The target is an alpha-isopropylmalate synthase regulatory domain-containing protein from Trueperella pyogenes: MGDGREIGRLGGQTVSEARVKLHAQGQRIMRIGEGVGPVHALDQALRAALTPAYSELEAMHLTDFKVRILDSADGTGAVTRVLLTMNDAAGTWTTVGVGADVIEAAWEALTDGYLYGLMRSVPEPA

The starting design is a 63-residue minibinder: MSRIRRRKRRFVFRNSKNPDDPVNYMYQEYVVEETPDGKKRLTGYMEIVRNGKIDPITLELDY

The site centres on a target helix that is acidic at Glu104, Glu108 and Asp112 and offers nonpolar surface at Trp107, Leu115 and Met119. The binder lays its strands across this helix, and its fourth strand pairs with the target's backbone at Lys21 and His23. All structures and outcomes here are computed predictions, not measurements.

## Trial 1: Position 60

Glu60Asn makes predicted affinity fall sharply. This fourth-strand residue keeps its backbone hydrogen bond to target Lys21 but loses its negative charge. Attraction to the lysine may matter, although the starting design shows no steady salt bridge there.

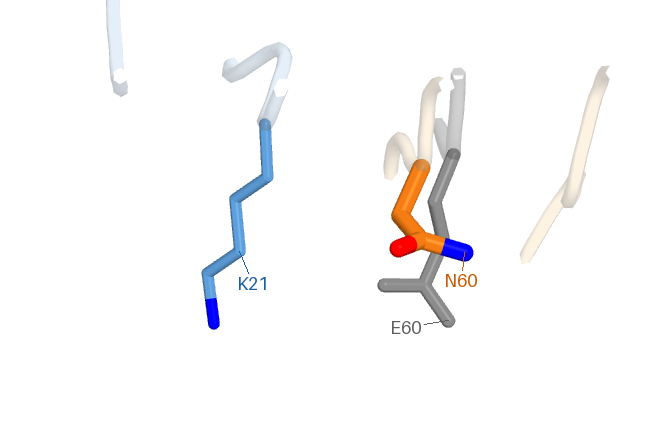
Glu60Asn beside target Lys21, with the old side chain gray, the new one orange and target residues blue. The close-ups each come from a single predicted structure, whose polar contacts are dashed; a bond that most other predictions lack is treated as absent in the text.

## Trial 2: Position 58

Thr58Phe leaves the modelled interface about as good as before. Either residue pairs with target His23 through the backbone, and the ring finds no steady partner. The starting design remains the best design so far.

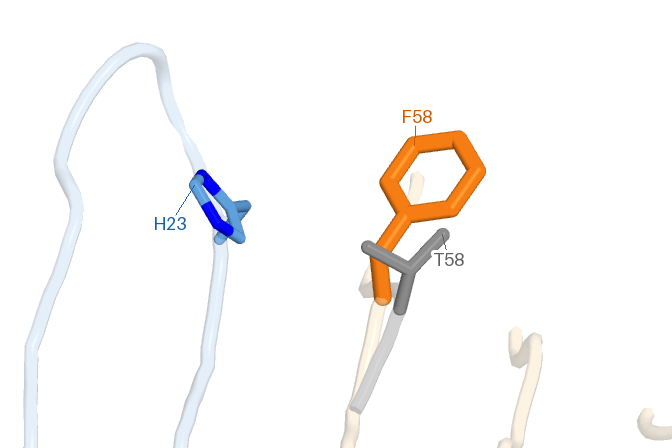
Thr58Phe beside target His23.

## Trial 3: Position 55

With Asp55Glu, predicted affinity holds level. The longer fourth-strand side chain hydrogen-bonds to target Tyr54 instead of resting against it, an apparently even trade that is not kept.

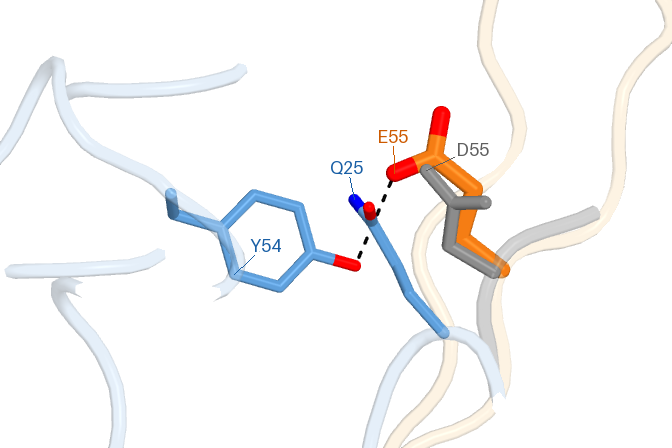
Asp55Glu with target Gln25 and Tyr54.

## Trial 4: Position 25

Tyr25Asp makes the design less likely to bind, by the model. Both residues only graze target Met119, but binder Ile48 and Arg50 lose their packing against that methionine. Aspartate suits strands poorly and may unsettle the binder's second strand.

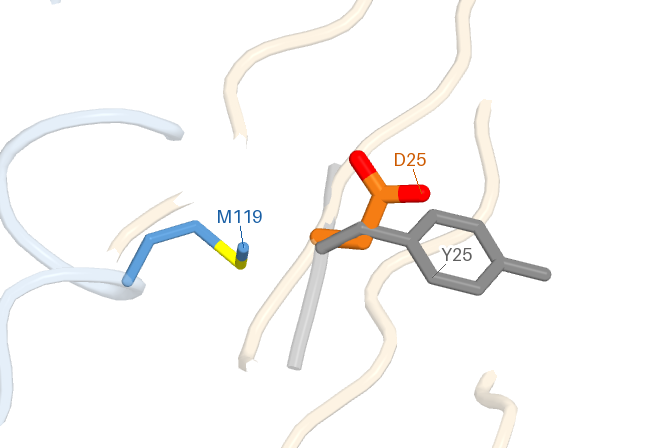
Tyr25Asp near target Met119.

## Trial 5: Position 35

Thr35Tyr has little effect on predicted affinity and is not kept. Neither residue makes steady contact from this second-strand position. Binder Ile48 lets go of target Leu118 and Met119 here too, so that loss need not signal a poorer design.

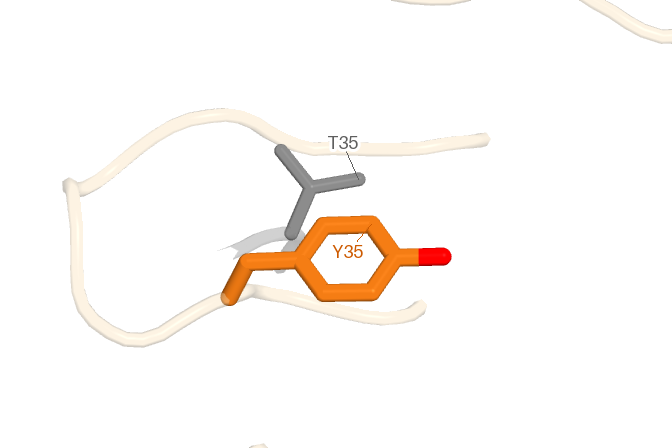
Thr35Tyr, with no target residue close enough to draw.

## Trial 6: Position 50

The modelled interface deteriorates with Arg50Gly. From the third strand, arginine forms a salt bridge with target Glu56 and lies against Met119 and Val122. Glycine can do neither, and the whole binder shifts, suggesting that the long, charged side chain helps anchor it.

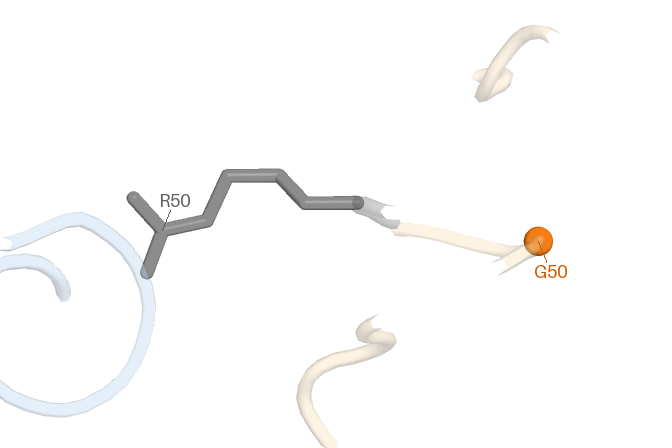
Arg50Gly, with the old binder laid onto the new pose and no target residue close enough to draw.

## Trial 7: Positions 30 and 60

Tyr30Phe/Glu60Phe makes the design far less likely to bind, by the model, which cannot place it with confidence. Phenylalanine lacks the hydroxyl that lets second-strand Tyr30 hydrogen-bond to target Glu104 and Glu108. However, replacing Glu60 was already costly by itself, so the hydroxyl's importance remains uncertain.

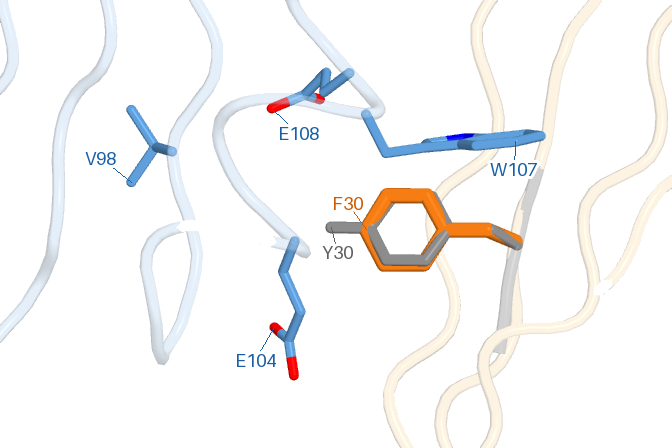
Tyr30Phe with target Val98, Glu104, Trp107 and Glu108.

## Trial 8: Position 24

Predicted affinity falls with Asn24Thr. The loop asparagine brushes target Met119 and Val122, while threonine brushes only Met119. Such faint contacts explain little; the branched threonine may fit the loop less comfortably.

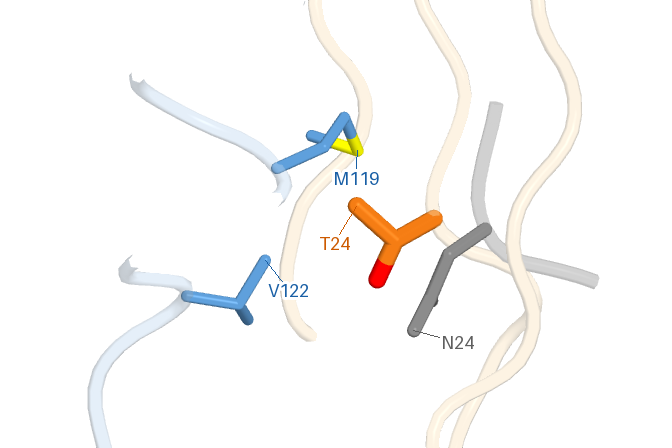
Asn24Thr near target Met119 and Val122.

## Trial 9: Positions 26 and 48

Met26Gln/Ile48Leu leaves the design about as likely to bind, by the model. On the second strand, glutamine gives up target Tyr116, retains Leu115 and Met119, and hydrogen-bonds to Asp112. On the third, leucine retains target Leu118 but exchanges Leu115 and Met119 for Tyr54. Gains and losses may cancel, and neither replacement is kept.

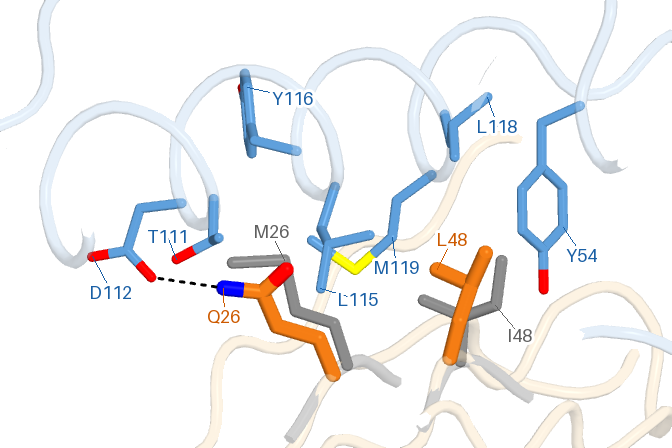
Met26Gln/Ile48Leu with target Tyr54, Thr111, Asp112, Leu115, Tyr116, Leu118 and Met119.

## Trial 10: Positions 49 and 58

With Val49Ile/Thr58Tyr, the modelled interface deteriorates. Third-strand position 49 still scarcely reaches target Met119, while Tyr58 keeps the backbone bond to target His23 and adds packing against it. These contacts do not explain the decline, and neither replacement is tested alone.

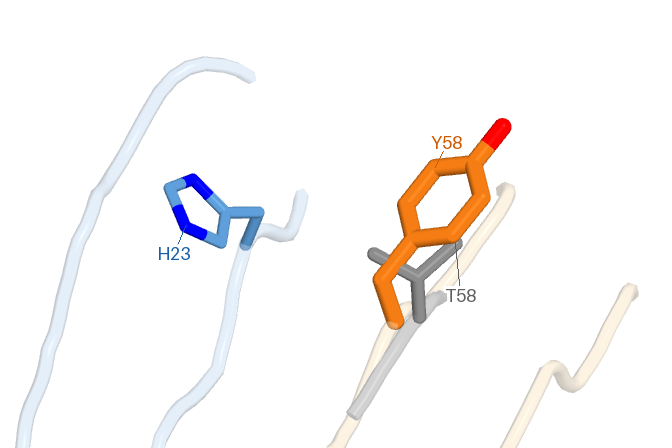
Thr58Tyr beside target His23.

## Trial 11: Positions 8 and 25

Lys8Leu/Tyr25Leu lowers predicted affinity. First-strand Lys8 forms salt bridges with target Glu108 and Asp112, whereas leucine finds no steady partner on that acidic surface. Leu25 loses the tyrosine's faint touch on target Met119. The missing charge is a plausible cause, but Tyr25 also resisted replacement earlier.

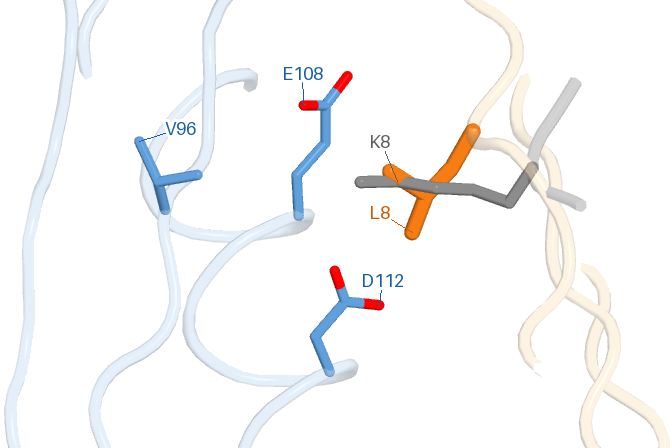
Lys8Leu with target Val96, Glu108 and Asp112.

## Trial 12: Position 28

Gln28Asn raises predicted affinity. The shorter amide on the second strand preserves hydrogen bonds to target Thr111 and Asp112 and also settles against Leu115. It may allow a closer fit to the helix without sacrificing polar partners. This becomes the best design so far, and Asn28 is carried forward.

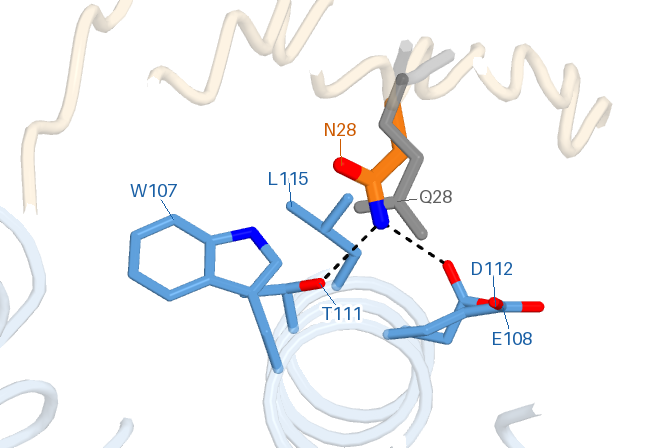
Gln28Asn with target Trp107, Glu108, Thr111, Asp112 and Leu115.

## Trial 13: Positions 26 and 42

Met26Leu/Leu42Tyr is less likely to bind, by the model, than the best design so far. Leu26 adds target Tyr116 to its packing, and third-strand Tyr42 extends beyond target Trp107 to Ile103 and Glu104. Meanwhile, binder Glu60 loses a salt bridge to target Lys21, and binder Tyr63 leaves target Asp101. The extra packing may come at the fourth strand's expense, though neither replacement can be singled out.

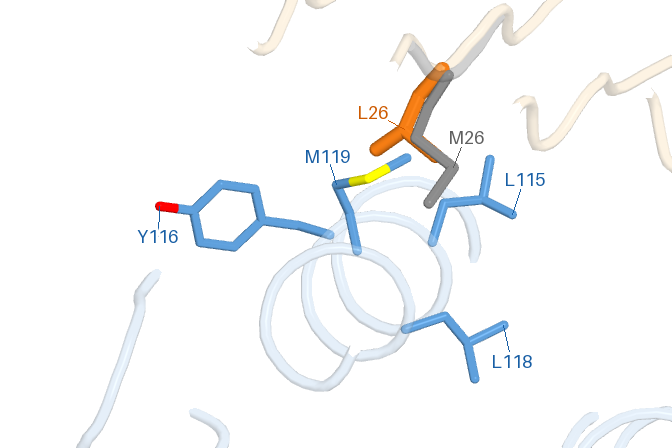
Met26Leu with target Leu115, Tyr116, Leu118 and Met119.

## Trial 14: Positions 28 and 61

Asn28Ile/Leu61Trp sends predicted affinity steeply down. Isoleucine lies against target Thr111 and Leu115 but cannot make the amide's hydrogen bonds. On the fourth strand, tryptophan exchanges target Trp107 for Ala18, Val20, Leu42 and Ile103. Lost polar partners, excess bulk or both could be responsible.

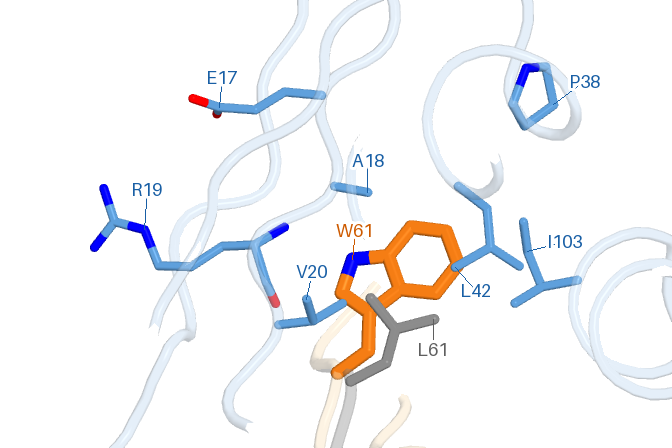
Leu61Trp with target Glu17, Ala18, Arg19, Val20, Pro38, Leu42 and Ile103.

## Trial 15: Position 46

The modelled interface deteriorates greatly with Met46Phe. The third-strand ring retains methionine's contacts with target Thr111 and Leu115 and adds Trp107, but binder Leu61 loses its hold on that tryptophan. A rigid ring probably crowds a space to which flexible methionine can adapt.

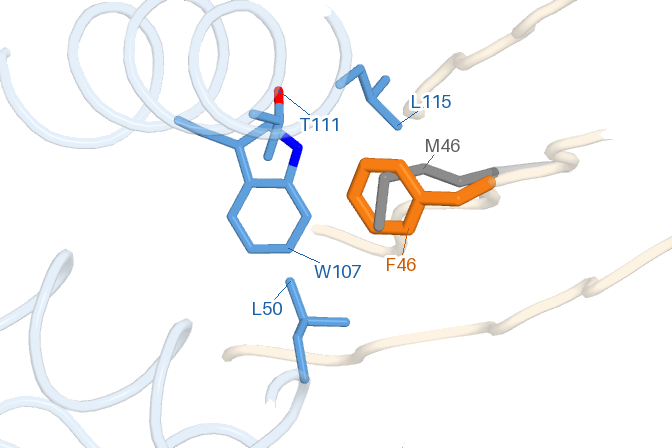
Met46Phe with target Leu50, Trp107, Thr111 and Leu115.

## Trial 16: Positions 44 and 51

Gly44Ser/Asn51Tyr improves the modelled interface. Where third-strand glycine hardly reaches target Trp107, serine packs against it and forms a hydrogen bond. Loop Asn51 only skims target Val122 and Pro123 in the best design so far, whereas tyrosine rests on Val122 and Pro125 and hydrogen-bonds to the Pro123 backbone. Binder Tyr30 also switches its hydrogen bond from target Glu104 to Asp112. Both replacements plausibly firm up loose contacts and are kept, with the credit undivided.

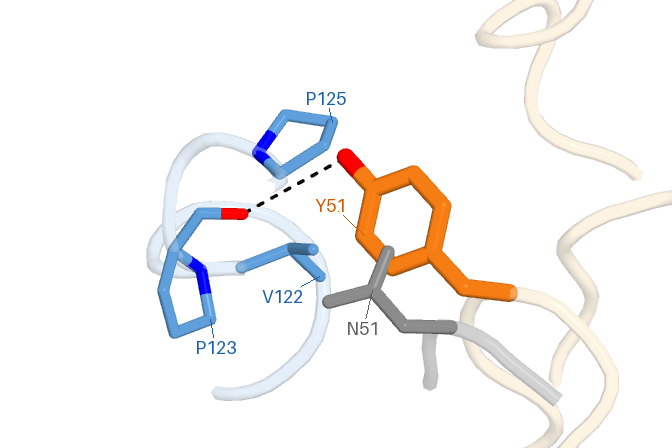
Asn51Tyr with target Val122, Pro123 and Pro125.

## What the target wants

The overall best design carries Gln28Asn/Gly44Ser/Asn51Tyr: MSRIRRRKRRFVFRNSKNPDDPVNYMYNEYVVEETPDGKKRLTSYMEIVRYGKIDPITLELDY

Its interface is confidently modelled, and it is predicted to be far more likely to bind than the starting design.

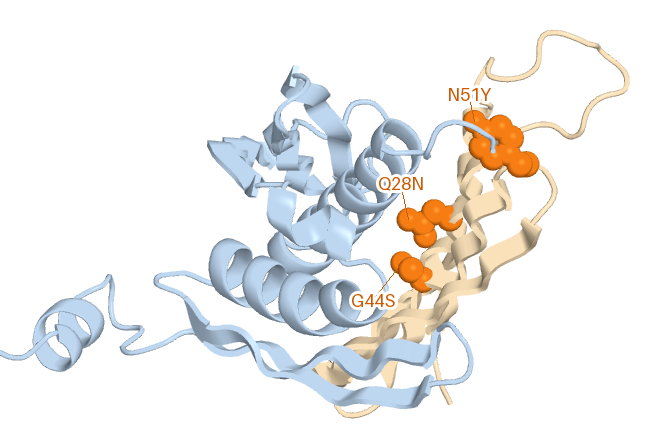
The whole final complex, with the target pale blue, the binder pale orange and side chains that differ from the start as orange spheres.

The predictions favor positive charge facing the target's acidic residues, supplied in this design by binder Arg5, Arg7, Arg9, Lys40 and Arg50. They favor a short amide at binder position 28, against target Thr111 and Asp112. Binder Phe13, Met26, Met46 and Ile48 cover the nonpolar patch around target Leu115 and Met119, with flexible methionine preferred to phenylalanine at 46. Target Trp107 is met by binder Leu42, Leu59, Leu61 and the small, polar Ser44, which is favored jointly with aromatic Tyr51 at the target's tail. Along the paired strand, the predictions favor intact backbone bonds and an acidic binder Glu60 opposite target Lys21.

They argue against stripping the charge from binder positions 50 and 60, and against replacing binder Asn24 or Tyr25 merely because these touch so little. Large rings at binder positions 42, 46 and 61 all appear in poorer designs, although only 46 is tested alone. On this surface, touching more residues does not reliably raise predicted affinity.